The binder, a nanobody, covers a patch made of a short loop and neighbouring helical surface on the SXP/RAL-2 family Ani s 5-like cation-binding domain-containing protein of Toxocara canis. The patch mixes hydrophobic side chains with polar and charged ones.

Target sequence: MRTLIGIAVLASAIIAAPQQPSGVMTFDLMKPVVANLEPLMPKFLQEATPEARKQFWEIICNKEATIEQTQQKLQEWATQQGDDVQKDFQNAGAKIKEMIATLTTTIEQSSLSQAAKDAFKKLGEIAANDNQTFVQQMQQLADYMKTVPEDVRKEMQQFVHALVKSAVGKALNN

Starting nanobody: QVQLVESGGGLVQAGGSLRLSCAASGSDLEFLRMGWYRQAPGKQRELVAAIYLSGIIKYADSVKGRFTLSRDNAKNTVYLQMNSLKPEDTAVYYCNVAILQPYWGQGTQVTVSS

Predicted structure:
């Protein structure tokens, strides 16, 4: 449960960061990019002071922390903010939990082969381990995907592509 | 909008053969699953055969060894070769393709007489 909040917040930060033109990305390079993309960040970060945003990014960019430790620091960080930031931080977490439940249901009810459904389930199991760092999680996810047969990977990739296309279409119509 | 063009149904005597064809168009995404379902009078619609994007093919037990599903990826077309037909195979056969949601053909009647 807490792992999903940390992953989704990190995913939001990564989405805001990938516009670096050289293709080289470090924590130092990410900070200026994130600061300049204020309208694209989550509502609770838009409401936070610049110093609170800096602290938030330092917490999630700590490569040495486990996901569980990062989640604990983010909860402590949120309690130090004003009521609006704290409320919207918790709301963002609740929305991410709902999105993961919806995604799980969507996969189970999909027209994917059973092999592809099983592979997504394994990815979810790897992602649920809070006792690893984000770097370790990324490596384990990548290592697992290498074991998935290429044709099953293509099926999984097409499904994700369709989901992203659908989500972008909904966002543009709102 | 996904469009399905079905062909190949009809009346055939027991022991005969038919080949069903379904061409899908109107999507810029590849289909995750393509195949055929059937519905006999008074029965629920059931899977006959499906091919997944991975190439995995699934058959209903009642048609294994008699029916063969194949796909032409260049034409987005799936074929069902039905051999050794039995009166029990009499049904409306529906083409089915899917991405996030399923799309259904209008159905084609297959009637196997004794």
């Amino acid at each position: 449960m807490r792992t999903l909040i940390g992953i989704a917040v990190l995913a939001s930060a990564i989405i805001a960061a990938p516009q670096q033109p050289s293709g080289v990305m470090t924590f130092d390079l990410m900070k200026p990019v994130v600061a300049n993309l204020e309208p694209l960040m989550p509502k609770f970060l838009q409401e936070a002071t610049p110093e609170a945003r800096k602290q938030f990014w330092e917490i999630i960019c700590n490569k040495e922390a486990t996901i569980e430790q990062t989640q604990q620091k983010l909860q402590e960080w949120a309690t130090q903010q004003g009521d609006d930031v704290q409320k919207d931080f918790q709301n963002a977490g609740a929305k991410i939990k709902e999105m993961i439940a919806t995604l799980t249901t969507t996969i189970e009810q999909s027209s994917l082969s059973q092999a592809a459904k099983d592979a997504f389930k394994k990815l979810g199991e790897i992602a649920a381990n809070d006792n690893q760092t984000f770097v370790q999680q990324m490596q384990q996810l990548a290592d697992y995907m290498k074991t998935v047969p290429e044709d099953v990977r293509k099926e999984m990739q097409q499904f994700v592509h369709a989901l992203v296309k659908s989500a972008v279409g909904k966002a543009l119509n709102n | 909008q996904v469009q399905l063009v079905e062909s190949g149904g009809g009346l055939v005597q027991a022991g005969g053969s038919l080949r069903l064809s379904c061409a899908a168009s109107g999507s810029d995404l590849e289909f995750l699953r393509m195949g055929w379902y059937r519905q006999a009078p008074g029965k629920q619609r059931e899977l006959v055969a499906a091919i997944y994007l991975s190439g995995i093919i699934k058959y209903a037990d009642s048609v294994k060894g008699r029916f063969t599903l194949s796909r032409d990826n260049a034409k987005n077309t799936v074929y069902l070769q039905m051999n050794s037909l039995k009166p029990e195979d009499t049904a409306v056969y529906y083409c089915n393709v899917a991405i996030l949601q399923p799309y259904w053909g209008q159905g084609t009647q297959v009637t196997v007489s004794s």

At the start, the binder's CDR1 lies against target S111, L112, Q158, F159, A162 and K165. CDR2 meets target L112, S113 and the helical stretch from D151 to Q158, while CDR3 rests on target F159, A162 and L163. Numbering is sequential along each chain and follows no antibody scheme. All structures and binding effects here are computed, and none is measured.

## Design 1: positions 29 and 32

It would seem that L to E at position 29 with L to V at position 32, both in CDR1, leaves predicted affinity higher. Binder L29 rests on target A162, whereas E29 makes a hydrogen bond to target Q158 and a salt bridge with K165. The smaller V32 keeps target L112 and exchanges Q158 and F159 for E155. The charge pair is a plausible source of the gain, but this design cannot separate the substitutions. Both are carried forward.

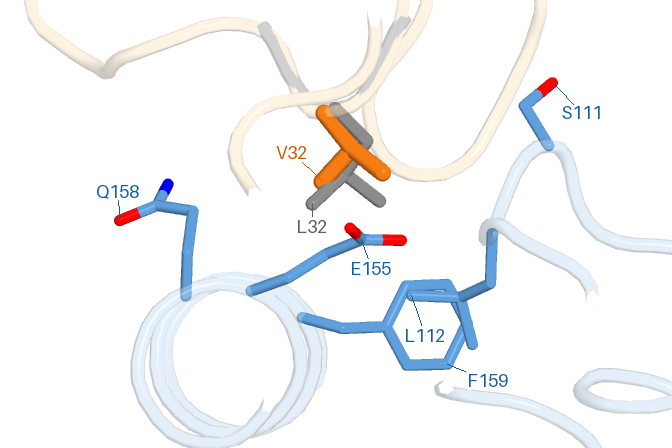
L to V at position 32 beside target S111, L112, E155, Q158 and F159, with the old side chain gray, the new one orange and target residues blue. Throughout, dashed lines are the polar contacts of just the one model drawn; the discussion ignores those that don't recur across predictions.

## Design 2: position 101

All told, the variant with Q to E at position 101, in CDR3, is predicted to bind more strongly. Neither side chain holds a lasting contact with the target. Elsewhere, target S111 gains a backbone hydrogen bond from binder I99 and loses its bond to binder R33. That exchange does not clearly explain the gain. E101 joins the best design so far.

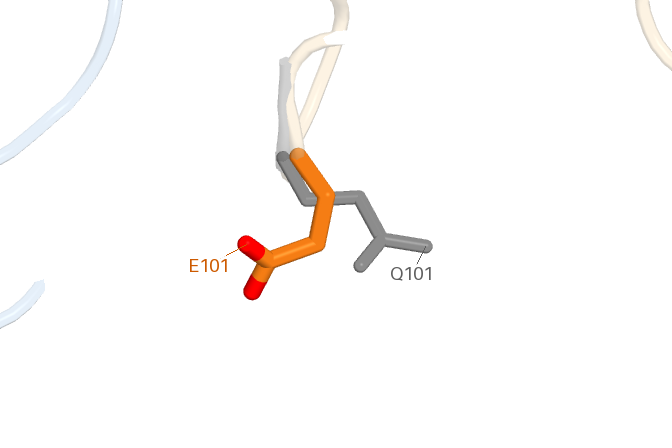
Q to E at position 101, with no target residue near enough to draw.

## Design 3: positions 30 and 52

E to G at position 30 with Y to I at position 52, within the binding region, strongly disfavors predicted binding. In the best design so far, binder E30 forms a salt bridge with target K154 and a backbone hydrogen bond to Q158, while binder Y52 lies against target L112 and S113. The variant cannot be placed reliably on the target. A more flexible CDR1 or the missing aromatic ring could be responsible, and neither substitution is kept.

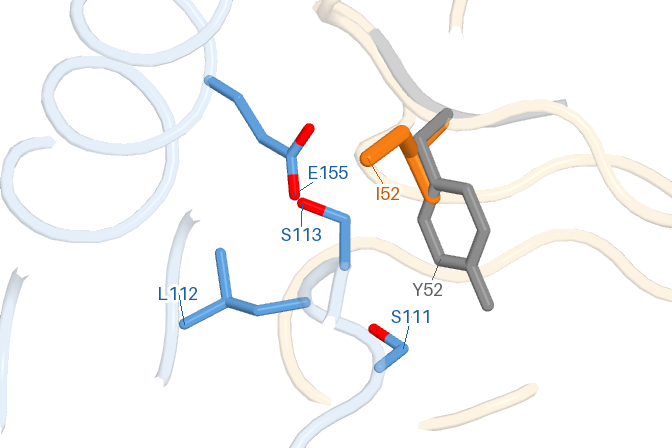
Y to I at position 52, overlaid on the earlier pose, near target S111, L112, S113 and E155.

## Design 4: position 29

It would seem that reverting E to L at position 29 leaves predicted affinity far lower. Leucine cannot form the salt bridge with target K165, and no convincing binding arrangement emerges. This supports a role for the acidic side chain, at least with binder V32 and E101 present. E29 stays.

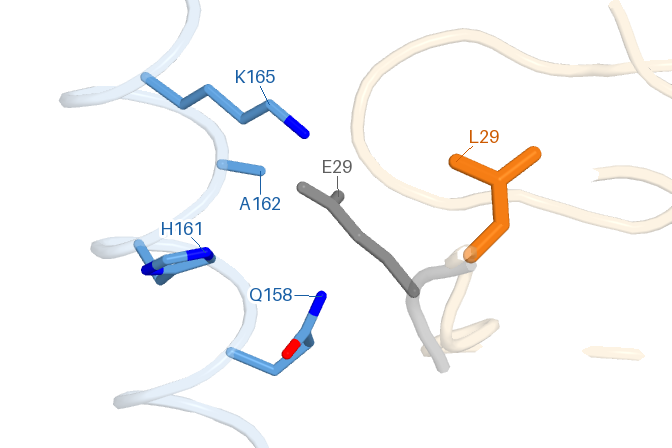
E to L at position 29, overlaid on the earlier pose, near target Q158, H161, A162 and K165.

## Design 5: positions 28 and 54

All told, the variant with D to P at position 28 and S to E at position 54 is expected to bind far more weakly. Binder D28 only grazes target K165, but binder S54 nestles against target D151, V152 and E155 and hydrogen bonds to E155. The variant's placement is uncertain. A glutamate could crowd and repel those acidic residues, though proline might also distort CDR1. Both substitutions are dropped.

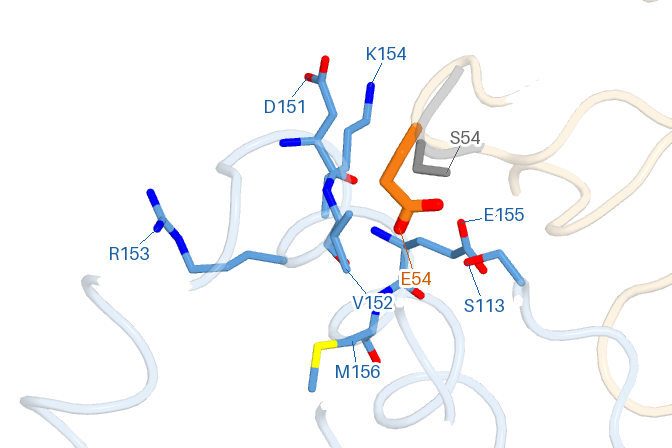
S to E at position 54, overlaid on the earlier pose, near target S113 and D151 through M156.

## Design 6: position 52

Y to S at position 52, within CDR2, strongly disfavors modelled binding. The tyrosine covers target L112 and S113, and with serine the nanobody finds no well-defined seat. Serine retains a hydroxyl, so the missing feature is probably the broad ring. Y52 stays.

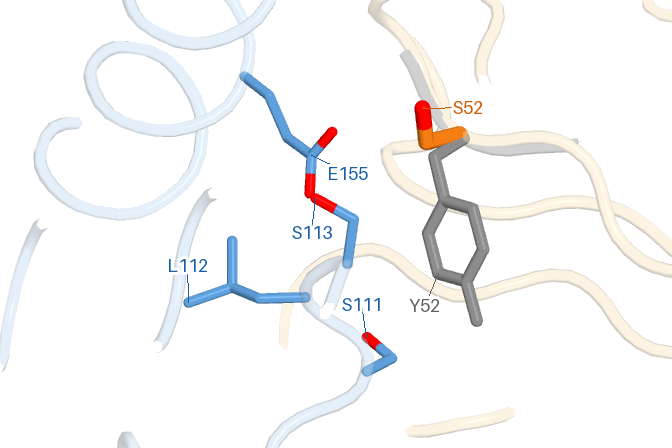
Y to S at position 52, overlaid on the earlier pose, near target S111, L112, S113 and E155.

## Design 7: position 32

It would seem that V to R at position 32 leaves computed affinity much lower. Binder V32 sits against target L112 and E155, while the arginine variant gives no dependable complex. Arginine could in principle pair with E155, but it is probably too long and polar for this partly hydrophobic spot. V32 stays.

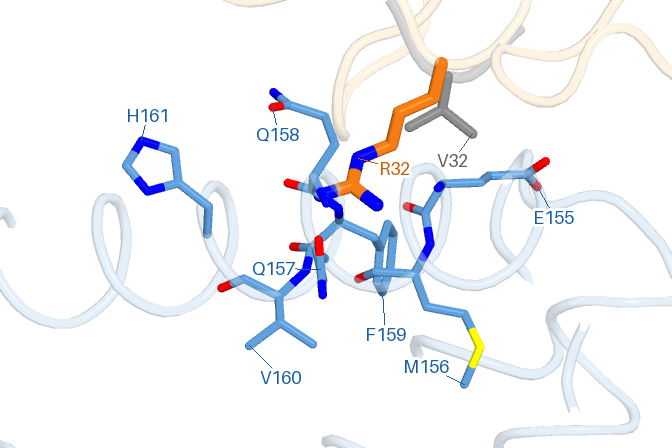
V to R at position 32, overlaid on the earlier pose, near target E155 through H161.

## Design 8: position 53

All told, the variant with L to F at position 53 is predicted to bind far more weakly. Binder L53 lies among target K154, E155 and Q158, polar residues whose carbon stems can support a hydrophobic side chain. With phenylalanine, the binding geometry is doubtful. The rigid, larger ring may not fit this stretch of helix, and L53 is retained.

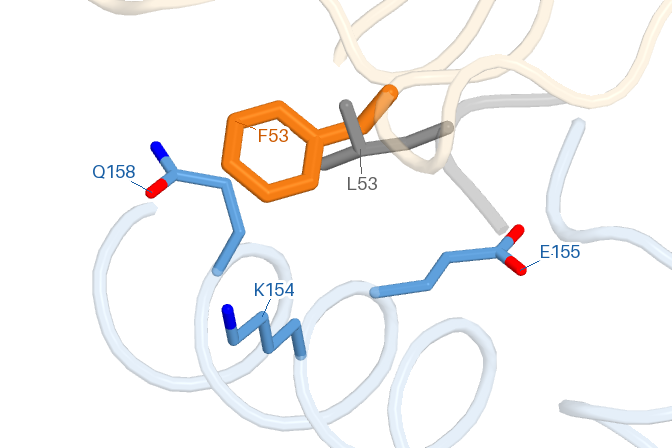
L to F at position 53 beside target K154, E155 and Q158.

## Design 9: position 55

G to N at position 55, within CDR2, favors predicted binding. Glycine has no persistent target contact, and asparagine just brushes target D151. The hydrogen bond to target S111 also passes from binder I99 back to binder R33. So light a contact hardly explains the gain, which may be indirect. N55 joins E29, V32 and E101 in the best design so far.

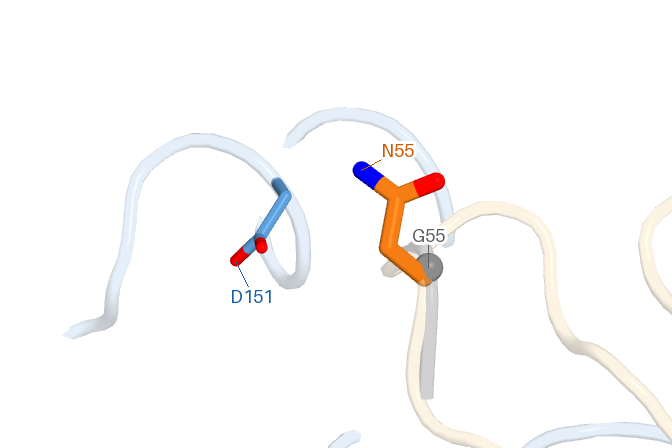
G to N at position 55 beside target D151.

## Design 10: position 56

It would seem that I to F at position 56 leaves predicted affinity lower. Binder I56 skims target S113, A115 and V152, whereas F56 maintains none of these contacts. The larger ring may be unable to settle at this edge of the interface. I56 stays.

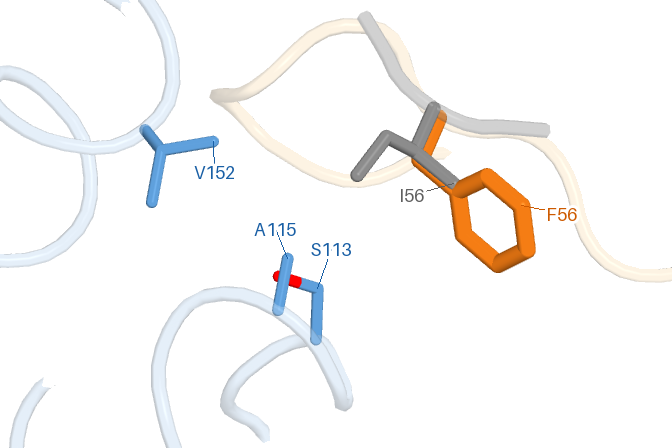
I to F at position 56 near target S113, A115 and V152.

## Design 11: positions 33 and 53

All told, the variant with R to L at position 33 and L to R at position 53 is expected to bind much more weakly. Leucine cannot make the side-chain hydrogen bond that arginine offers target S111, and binder R53 would bring positive charge close to target K154. Either could hurt, and there is no trustworthy bound structure to distinguish them. Neither is kept.

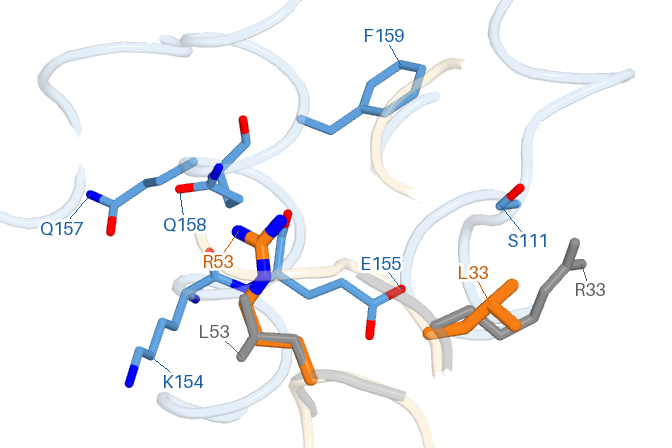
L to R at position 53 and R to L at position 33, overlaid on the earlier pose, with target residues including S111, K154, E155 and Q158.

## Design 12: position 53

L to N at position 53, within the binding region, strongly disfavors computed binding. Leucine leans on target K154, E155 and Q158, while the asparagine variant has no clear placement. The two side chains are broadly similar in shape, which suggests that hydrophobic character matters here as well as fit. L53 stays.

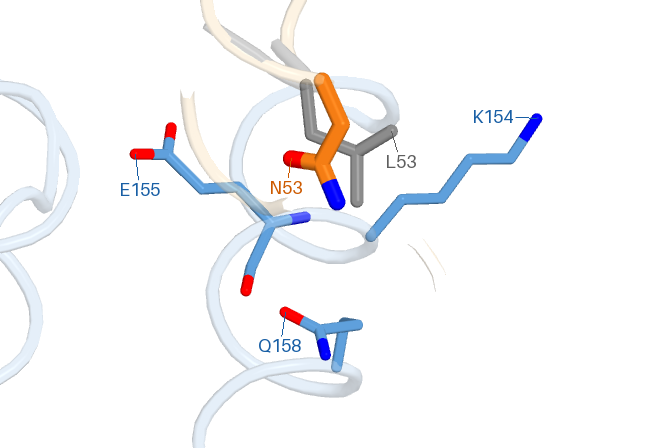
L to N at position 53 beside target K154, E155 and Q158.

## Design 13: position 52

It would seem that Y to G at position 52 leaves predicted affinity far lower. Glycine offers no side chain to cover target L112 and S113, and the complex is poorly defined. As with serine, losing the ring is the likely cause, perhaps compounded by a looser loop. Y52 stays.

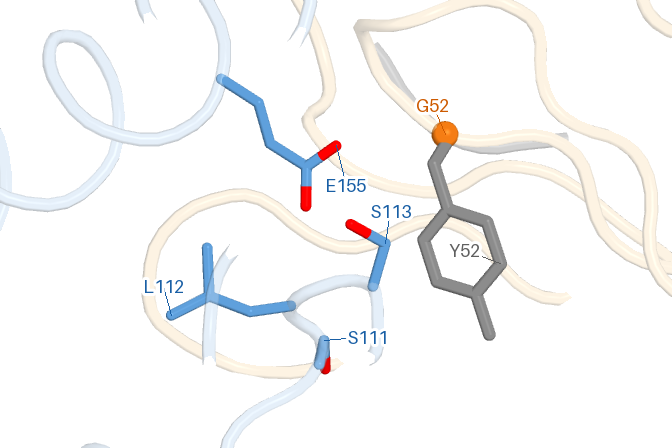
Y to G at position 52, overlaid on the earlier pose, near target S111, L112, S113 and E155.

## Design 14: position 100

All told, the variant with L to F at position 100, in CDR3, is predicted to bind far more weakly. Both side chains contact target F159, A162 and L163. Binder E29 gains a hydrogen bond to target H161, and the bond to target S111 shifts from binder R33 to I99. These contacts do not explain so large a loss, although the ring may fit the hydrophobic patch less comfortably. L100 stays.

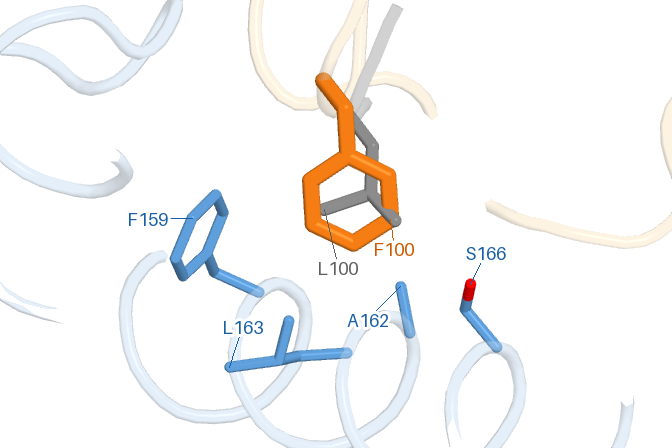
L to F at position 100 beside target F159, A162, L163 and S166.

## Design 15: positions 30 and 33

E to S at position 30 with R to S at position 33, within CDR1, has a roughly neutral influence on predicted binding. Binder S30 keeps the backbone hydrogen bond to target Q158 but lacks the salt bridge with K154, which also loses contact with binder L53. Binder S33 still touches target S111, without the hydrogen bond.

The lost interactions therefore seem dispensable. This points toward positions 52 and 53 as the trouble in designs 3 and 11, although those designs use different replacements at 30 and 33. The serines are not carried forward.

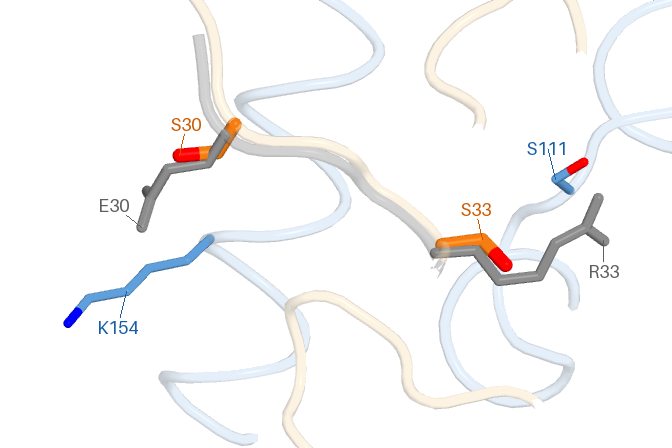
E to S at position 30 and R to S at position 33, with target S111 and K154.

## Design 16: positions 52 and 53

It would seem that Y to D at position 52 with L to I at position 53 leaves modelled affinity far lower. Aspartate replaces the ring beside target L112 and S113 with a small charged group, and isoleucine alters the shape facing target K154, E155 and Q158. No reliable bound arrangement results. Ring loss alone could account for this, so the effect of isoleucine remains unknown. Both are dropped.

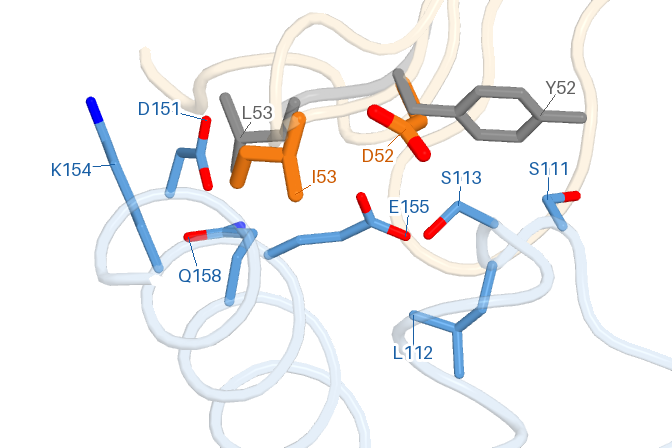
L to I at position 53 and Y to D at position 52, overlaid on the earlier pose, with target residues including L112, S113, K154, E155 and Q158.

## Final design

The best design overall is design 9, which carries L to E at position 29, L to V at 32, G to N at 55 and Q to E at 101. It is predicted to bind far better than the starting nanobody, with moderate confidence in the modelled interface.

Final nanobody: QVQLVESGGGLVQAGGSLRLSCAASGSDEEFVRMGWYRQAPGKQRELVAAIYLSNIIKYADSVKGRFTLSRDNAKNTVYLQMNSLKPEDTAVYYCNVAILEPYWGQGTQVTVSS

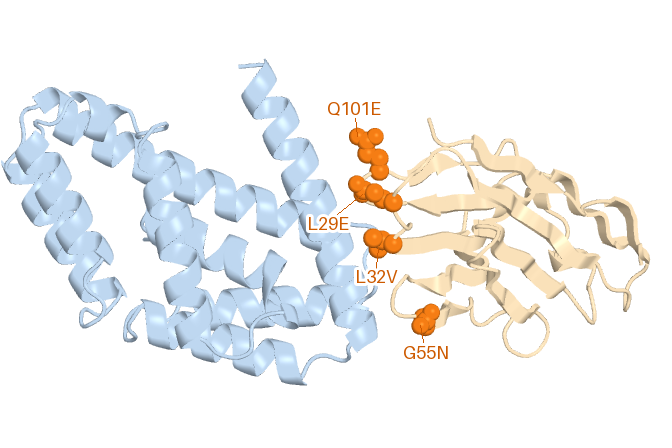
The whole final complex, with the target pale blue, the binder pale orange and side chains that differ from the start as orange spheres.

The predictions favor a binder with an aromatic Y52 over target L112 and S113, an aliphatic L53 against target K154, E155 and Q158, and L100 on the hydrophobic patch of target F159, A162 and L163. They also favor an acidic residue at binder position 29, within reach of target K165, and a compact hydrophobic one at 32. A small hydrogen-bonding serine appears to suit binder position 54, though that evidence comes from a paired substitution. Binder N55 and E101 help for reasons the contacts leave unclear, while positions 30 and 33 tolerate serine together.

On the binder, the predictions argue against removing the ring at 52, placing arginine at 32 or asparagine at 53, and probably against an acid at 54. They also disfavor phenylalanine at 53, 56 and 100, where the existing aliphatic side chains seem to fit this surface better.